The target is a luciferase-like domain-containing protein from Saccharothrix, possibly a single domain of it: MSTFKLGFHLRGDPDPRKLLDVFAAAGRLGFDGGWIGTHLSSPLVFLGAAAVRAPGLRLGAVAATFAHPLRLAEDAAVLDAFSGGLLELGVDEPAAVRAALRGESRLPAAPALADRIWRRAADTGDAARVGRDGDGLLTAERRIALAYAEAARRPRFAVPEPGLVDLLNAQSWFLPEITLVDVDAAVEELSRLATVIAPALGWRR

The starting design is a 72-residue minibinder: MKLTLEAREIYILSQQLIKYGVSEEETLDMSLEELRELVEELKKSGEIKEFYVNTKGFYKKAKEYLEKRRKR

In silico complex, binder last:
Amino acid sequence: MSTFKLGFHLRGDPDPRKLLDVFAAAGRLGFDGGWIGTHLSSPLVFLGAAAVRAPGLRLGAVAATFAHPLRLAEDAAVLDAFSGGLLELGVDEPAAVRAALRGESRLPAAPALADRIWRRAADTGDAARVGRDGDGLLTAERRIALAYAEAARRPRFAVPEPGLVDLLNAQSWFLPEITLVDVDAAVEELSRLATVIAPALGWRR
Amino acid sequence: MKLTLEAREIYILSQQLIKYGVSEEETLDMSLEELRELVEELKKSGEIKEFYVNTKGFYKKAKEYLEKRRKR
Repeated sequence: MSTFKLGFHLRGDPDPRKLLDVFAAAGRLGFDGGWIGTHLSSPLVFLGAAAVRAPGLRLGAVAATFAHPLRLAEDAAVLDAFSGGLLELGVDEPAAVRAALRGESRLPAAPALADRIWRRAADTGDAARVGRDGDGLLTAERRIALAYAEAARRPRFAVPEPGLVDLLNAQSWFLPEITLVDVDAAVEELSRLATVIAPALGWRR
Repeated sequence: MKLTLEAREIYILSQQLIKYGVSEEETLDMSLEELRELVEELKKSGEIKEFYVNTKGFYKKAKEYLEKRRKR
């Protein structure tokens, strides 16, 4: 009975084939999901490949940025459908993307995905706004997490540190950072996470 | 200031061993591999079952433990 989801925030070497090997290993190790960091300019393209390489693994983008929100919304909706509803969509300026996903544009709607938007927050005021908007919060700071929780009806956290795990619920993530240098080393870190660290924090799989 | 995954693992394994009777002093002298091996040995013997680390003040407590370890 997990009280939260176990994932990882993958950074470092941007070689997509190495990144895919790490995601595939995480699937075999029983992770709930993998999240790709901002070091990739096209995270949704990468996650499309990850959906094939690690079927059943939830797929996160920490912050899918840019330029054309309706294009992002369409790509995210297609990826979410392709993965079987497993996308977690980080986007720091979500208004146009959310509207499109909810059917307030000419694009096909994906309203369930609009409920899986995640944001970062620079300060407590921004955190409160994330909470009022009903989005999930990615944060490493308890002060920001608490401001978000005061404003959120149904808080969802993604936190990288064991000291914040007391905040998590079943819709929340323990999401430690993994910096890819070598694939075998990264897989060993995932193994440590799944077999030692996360179970000691109350995660079960 | 973040702890590496290795440092987190060392702290967690040590706290697991301490809970099940190993002295803190003994854990400070053990390598990561020795910590892993002893935990596995005790799990196989049935002496360790479930362990949950205290997350309150985790960073501060882990940092203090790791500093004691470094000074040895």

The site lies toward the target's C-terminus. One side is a helical stretch presenting E189 and R192, then the nonpolar L193, V196, I197, A200 and L201, with G202 in the loop beyond. The other is formed by E161, P162, G163 and D166, with P176 and I178 nearby. Every residue mentioned with a number above 100 is the target's, and the rest are the binder's.

The binder lays L5, R8, E9, I12 and L13 of its first helix across this surface. R36 reaches in from the third helix, the loop around V53 passes over A200, and F58 in the fourth helix meets P162. All structures and effects here are model predictions, and none has been tested at the bench. Each candidate is compared with the parent sequence, meaning the best design up to that point.

The binder with L5S is predicted to fall far short of the parent sequence. L5 sits near the start of the first helix and rests against the target's E189. With serine there, the model cannot place the binder reliably, so there are no new contacts to read. A small polar side chain probably leaves uncovered the surface that leucine buries. Leucine stays.

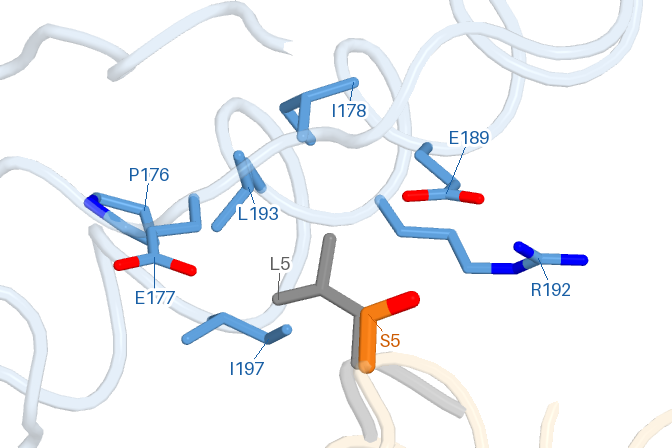
L5S laid onto the parent's pose near P176, E189 and I197, with the old side chain gray, the new one orange and target residues blue. Each close-up shows one of several predicted models, with close polar atoms joined by dashes; only those that persist from model to model count as bonds in the text.

For Y52K, the predicted outcome is a gain of affinity. This loop residue lies against the target's G202 whether it is tyrosine or lysine, so the contacts do not explain the gain. Lysine can offer its aliphatic stem to the target while leaving its charge in water, which may suit this spot better than a ring does. Y52K joins the parent sequence.

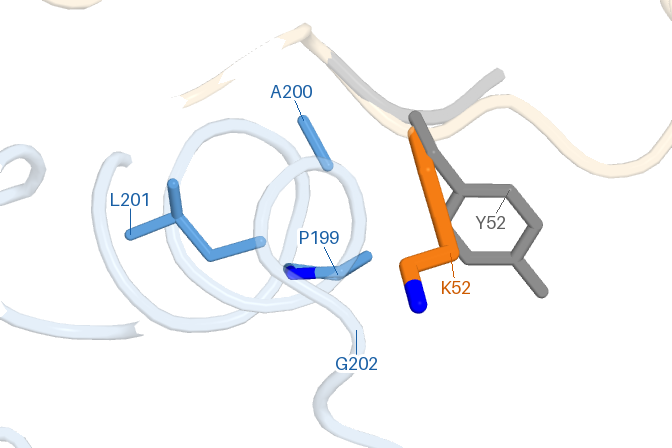
Y52K beside target residues P199, A200, L201 and G202.

The K2Q mutant is expected to bind the target about as well as the parent does. In the parent, K2 on the N-terminal loop forms a salt bridge with the target's E161. Glutamine still touches E161 but has no charge to pair with it, and E9 loses contact with I197. An ion pair on a loose terminus is often worth little, as seems to be the case here. K2 is retained.

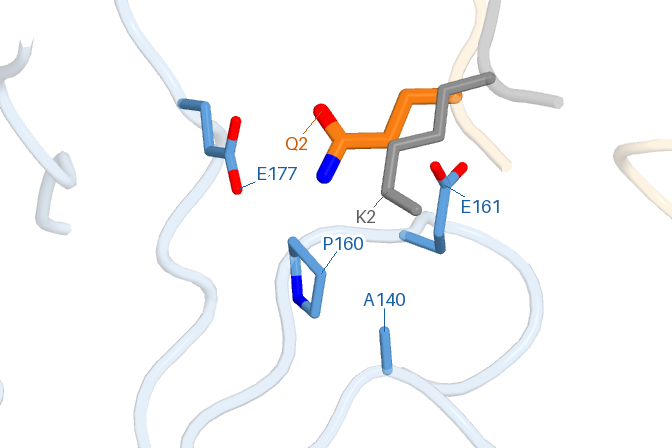
K2Q with target residues P160, E161 and E177.

R8A is computed to be affinity-enhancing. R8, in the first helix, hydrogen-bonds to the backbone of P160, forms a salt bridge with E161 and leans on P162. Alanine keeps only the P162 contact, and the rest of the interface shifts. L5 trades L193 for P176, R36 settles against R192 and T55 reaches D166, while E9 leaves V196 and F51 leaves A200. My reading is that the arginine's polar bonds do not repay the cost of fitting and desolvating so long a side chain, and that a methyl group lets the helix seat better. A8 is carried forward.

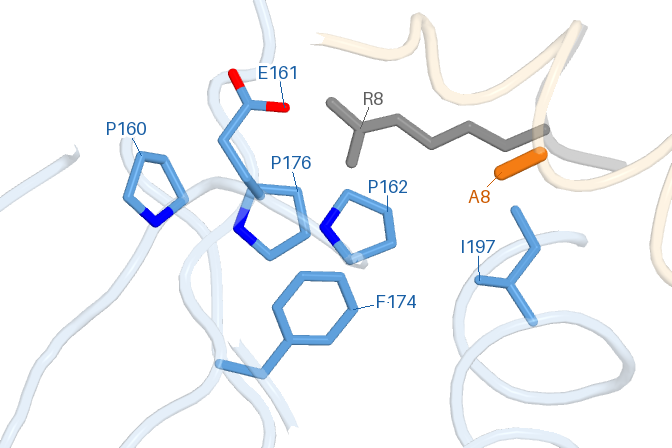
R8A with target residues P160, E161, P162 and P176.

The binder with R36W is predicted to underperform the parent sequence by a wide margin. R36 lies against the target's R192, placing two positive charges close together. Tryptophan removes that apparent clash and still touches R192, and F51 gains a contact with V196, so the contacts give no clear reason for the loss. Perhaps the rigid indole fits poorly, or the arginine helps organize nearby acidic side chains. R36 stays.

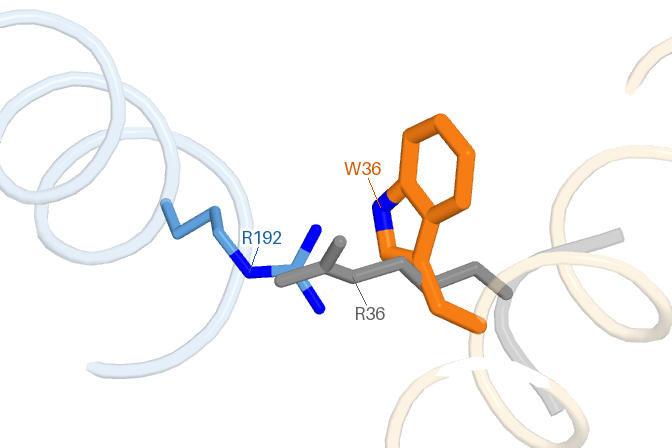
R36W next to the target's R192.

With L5F, the predicted result is a large loss of affinity. In the current parent, L5 nestles among P176, E189 and I197. Phenylalanine keeps P176 and E189 and reaches I178 and L193, but gives up I197. Elsewhere F51 and V53 close on A200, while E9 loses I197, R36 loses R192 and T55 loses D166. The ring seems to lever the binder out of its earlier seating. Taken with the serine result, this suggests a recess that needs a hydrophobic side chain of about leucine's size, and L5 is kept.

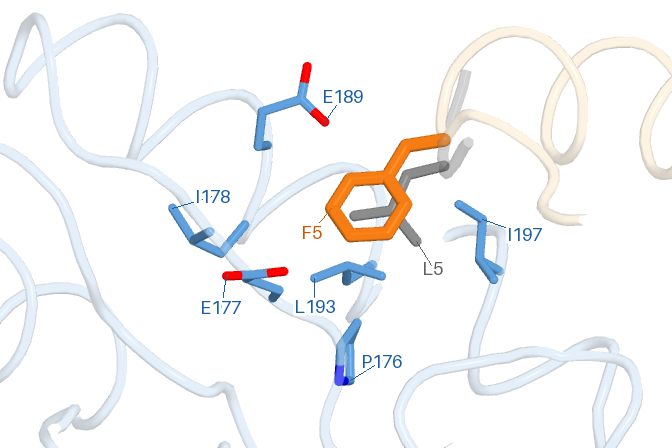
L5F among target residues P176, I178, E189, L193 and I197.

The E9D mutant is expected to bind much less avidly than the parent. E9, in the first helix, forms a salt bridge with R192 and lies along both that arginine and I197. Aspartate keeps the salt bridge and the I197 contact but no longer packs along R192. The missing methylene probably makes the ion pair harder to form without strain, and aspartate is also a poorer helix former. The parent keeps E9.

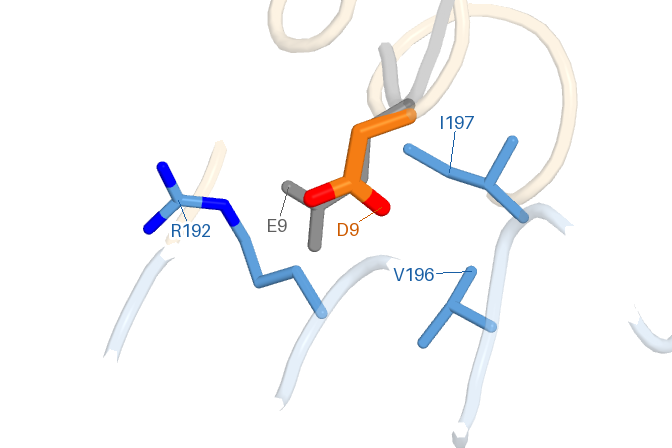
E9D with target residues R192, V196 and I197.

L3F comes out as roughly affinity-neutral in the model. L3, on the N-terminal loop, only grazes E161 and P162, whereas phenylalanine rests properly on P162 and G163. Aromatic rings often sit well against proline, but on this peripheral loop the added contact apparently brings no net benefit. The replacement is not taken up.

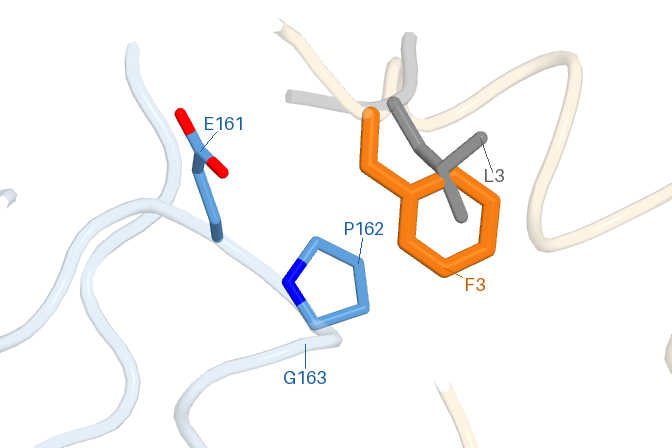
L3F beside target residues E161, P162 and G163.

The binder with E9K is predicted to do far worse than the parent sequence. The replacement puts a positive charge where glutamate pairs with R192 and touches I197, and no dependable binding mode emerges. Repulsion from R192 is the likely cause. Since aspartate has the charge and lysine has the length, yet both fare badly, the position appears to need the two together. E9 again stays.

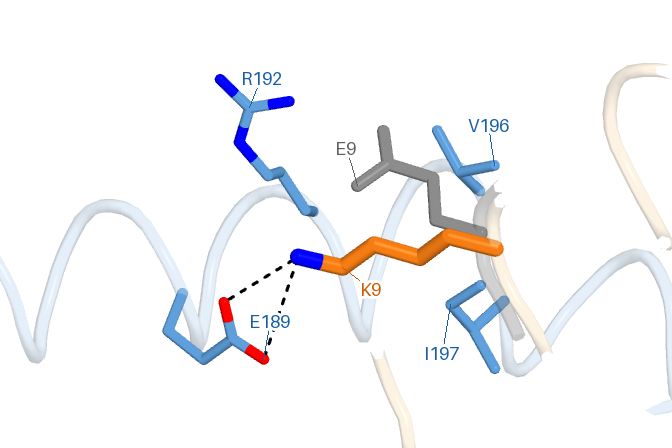
E9K with target residues E189, R192, V196 and I197.

For F58L, the model predicts a gain of affinity. F58, in the fourth helix, spans the target's P162 and L201, while leucine touches only P162. Losing a contact does not itself account for an improvement. The smaller, more adaptable side chain may relieve crowding while keeping a nonpolar cover on the proline. L58 enters the parent sequence alongside K52 and A8.

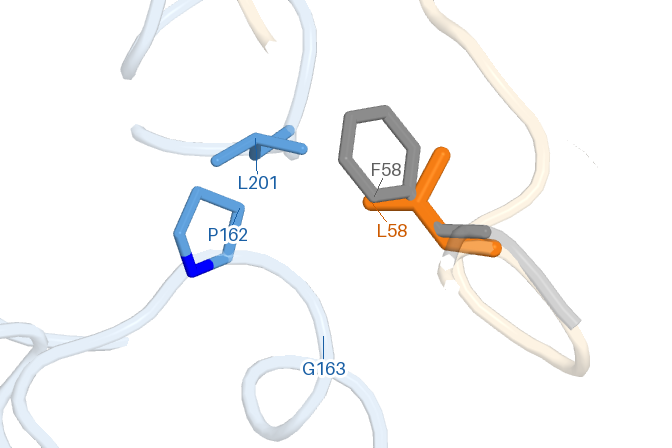
F58L with target residues P162, G163 and L201.

The V53D mutant is expected to bind far more weakly than the parent. The backbone of V53 hydrogen-bonds to the backbone of the target's A200, and that bond survives with aspartate. Around it, L58 moves from P162 to L201, L5 leaves E189 and picks up P162, and K2 forms a salt bridge with E161. A carboxylate beside the nonpolar A200 and L201 is probably costly to desolvate, and the binder may shift to accommodate it. Valine is retained.

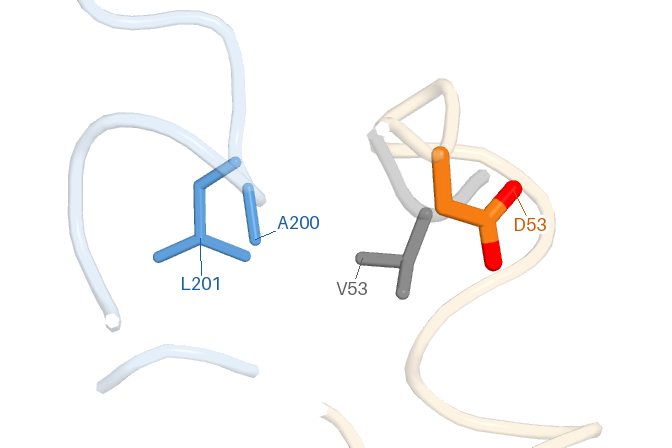
V53D beside target residues A200 and L201.

Y59D is computed to be about affinity-neutral. In the fourth helix, tyrosine and aspartate alike make only glancing contact with the target's G163. That so drastic a change in size and charge matters so little suggests that this position is at the margin of the interface. Y59 remains.

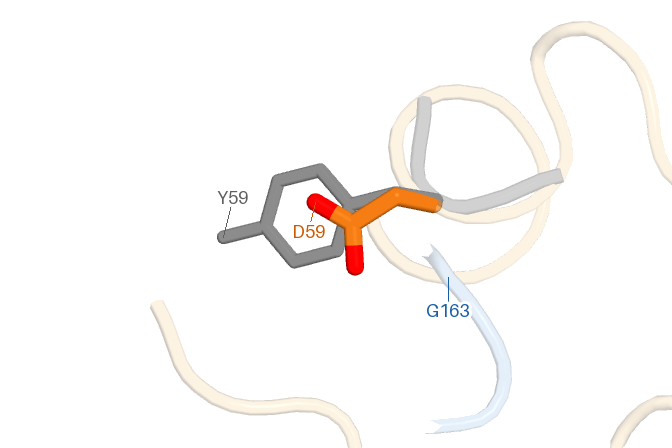
Y59D near the target's G163.

The binder with K19N is predicted to roughly match the parent sequence. Position 19 lies further along the first helix, and neither lysine nor asparagine makes a lasting contact with the target, which fits the lack of effect. The parent is unchanged.

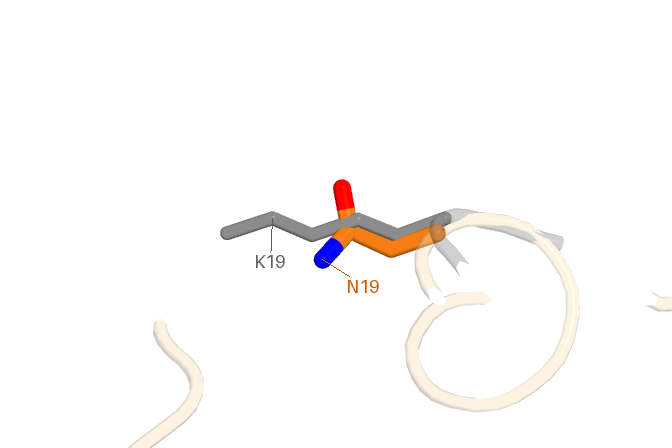
K19N, with no target residue close enough to be drawn.

For E9D, now made in the parent carrying L58, the predicted outcome is a large loss of affinity. As before, aspartate keeps the salt bridge with R192 and the contact with I197 but stops lying along the arginine. This time L13 also loses V196. The agreement between the two backgrounds strengthens the inference that glutamate's reach matters as well as its charge, and E9 is kept.

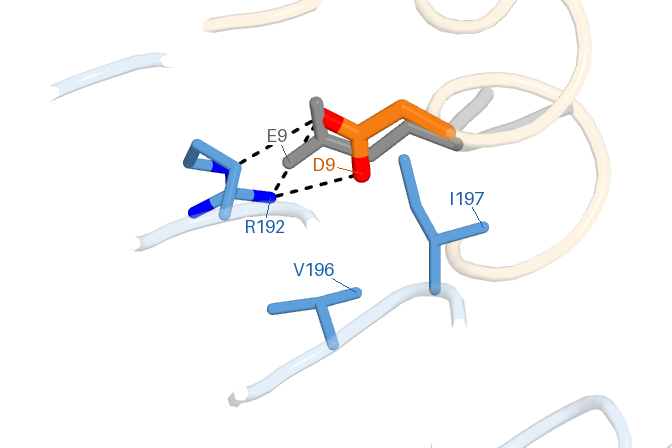
E9D in the L58 background, with target residues R192, V196 and I197.

The V53I mutant is expected to bind much as the parent does. Isoleucine preserves the backbone hydrogen bond to A200 and, like valine, is nonpolar and β-branched. Aspartate preserves that bond too, so the difference between those two replacements probably lies in how the side chain suits its hydrophobic surroundings. With nothing gained, V53 stays.

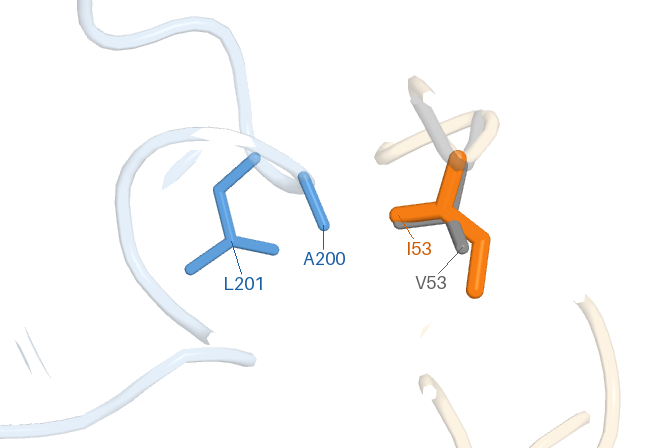
V53I beside target residues A200 and L201.

L3F, made in the L58 background, is computed to be close to affinity-neutral. Leucine skims E161, P162 and G163, and phenylalanine makes fuller contact with the latter two, while K2 loses its hold on E161. The N-terminal loop again seems able to exchange contacts without much consequence. L3 is retained.

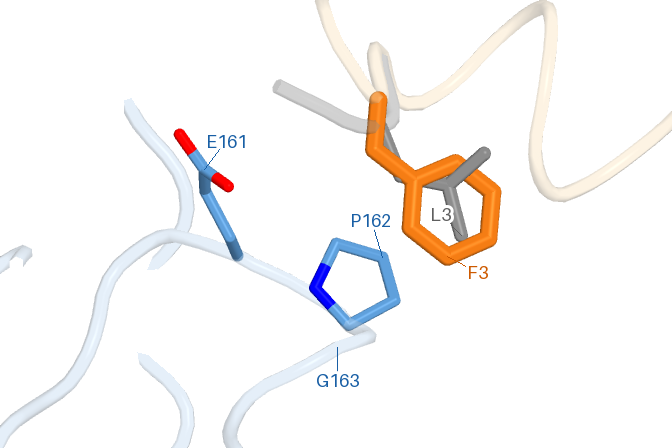
L3F in the L58 background, with target residues E161, P162 and G163.

The best design overall carries R8A, Y52K and F58L. It has a confidently modelled interface and is predicted to bind far better than the starting design.

Its sequence is: MKLTLEAAEIYILSQQLIKYGVSEEETLDMSLEELRELVEELKKSGEIKEFKVNTKGLYKKAKEYLEKRRKR

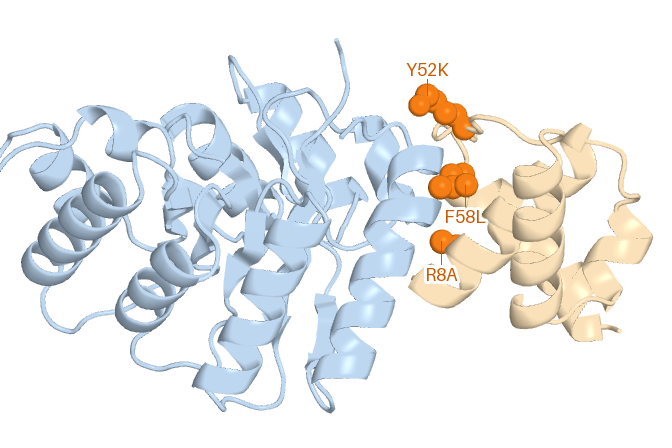
The final complex, with the target pale blue, the binder pale orange and the side chains that differ from the start shown as orange spheres.

Against this target, the predictions favor a binder whose first helix fits closely against the site. Position 5 wants leucine among P176, E189 and I197, and position 9 wants glutamate, long enough to lie along R192 while pairing with it. I12 and L13 cover I197, A200 and V196, though neither is varied here. Around P162, smaller nonpolar side chains are preferred, with alanine over arginine at 8 and leucine over phenylalanine at 58. The loop that hydrogen-bonds to the A200 backbone does best with valine or isoleucine at 53 and lysine at 52, and arginine at 36 is favored over tryptophan despite the neighboring R192.

Positions 2, 3, 19 and 59 are largely indifferent to the replacements tried. The predictions argue against serine or phenylalanine at 5, a shorter or oppositely charged side chain at 9, a bulky ring at 36 and an acid at 53. Here, a side chain that fits its space tends to be favored over one that simply touches more of the target.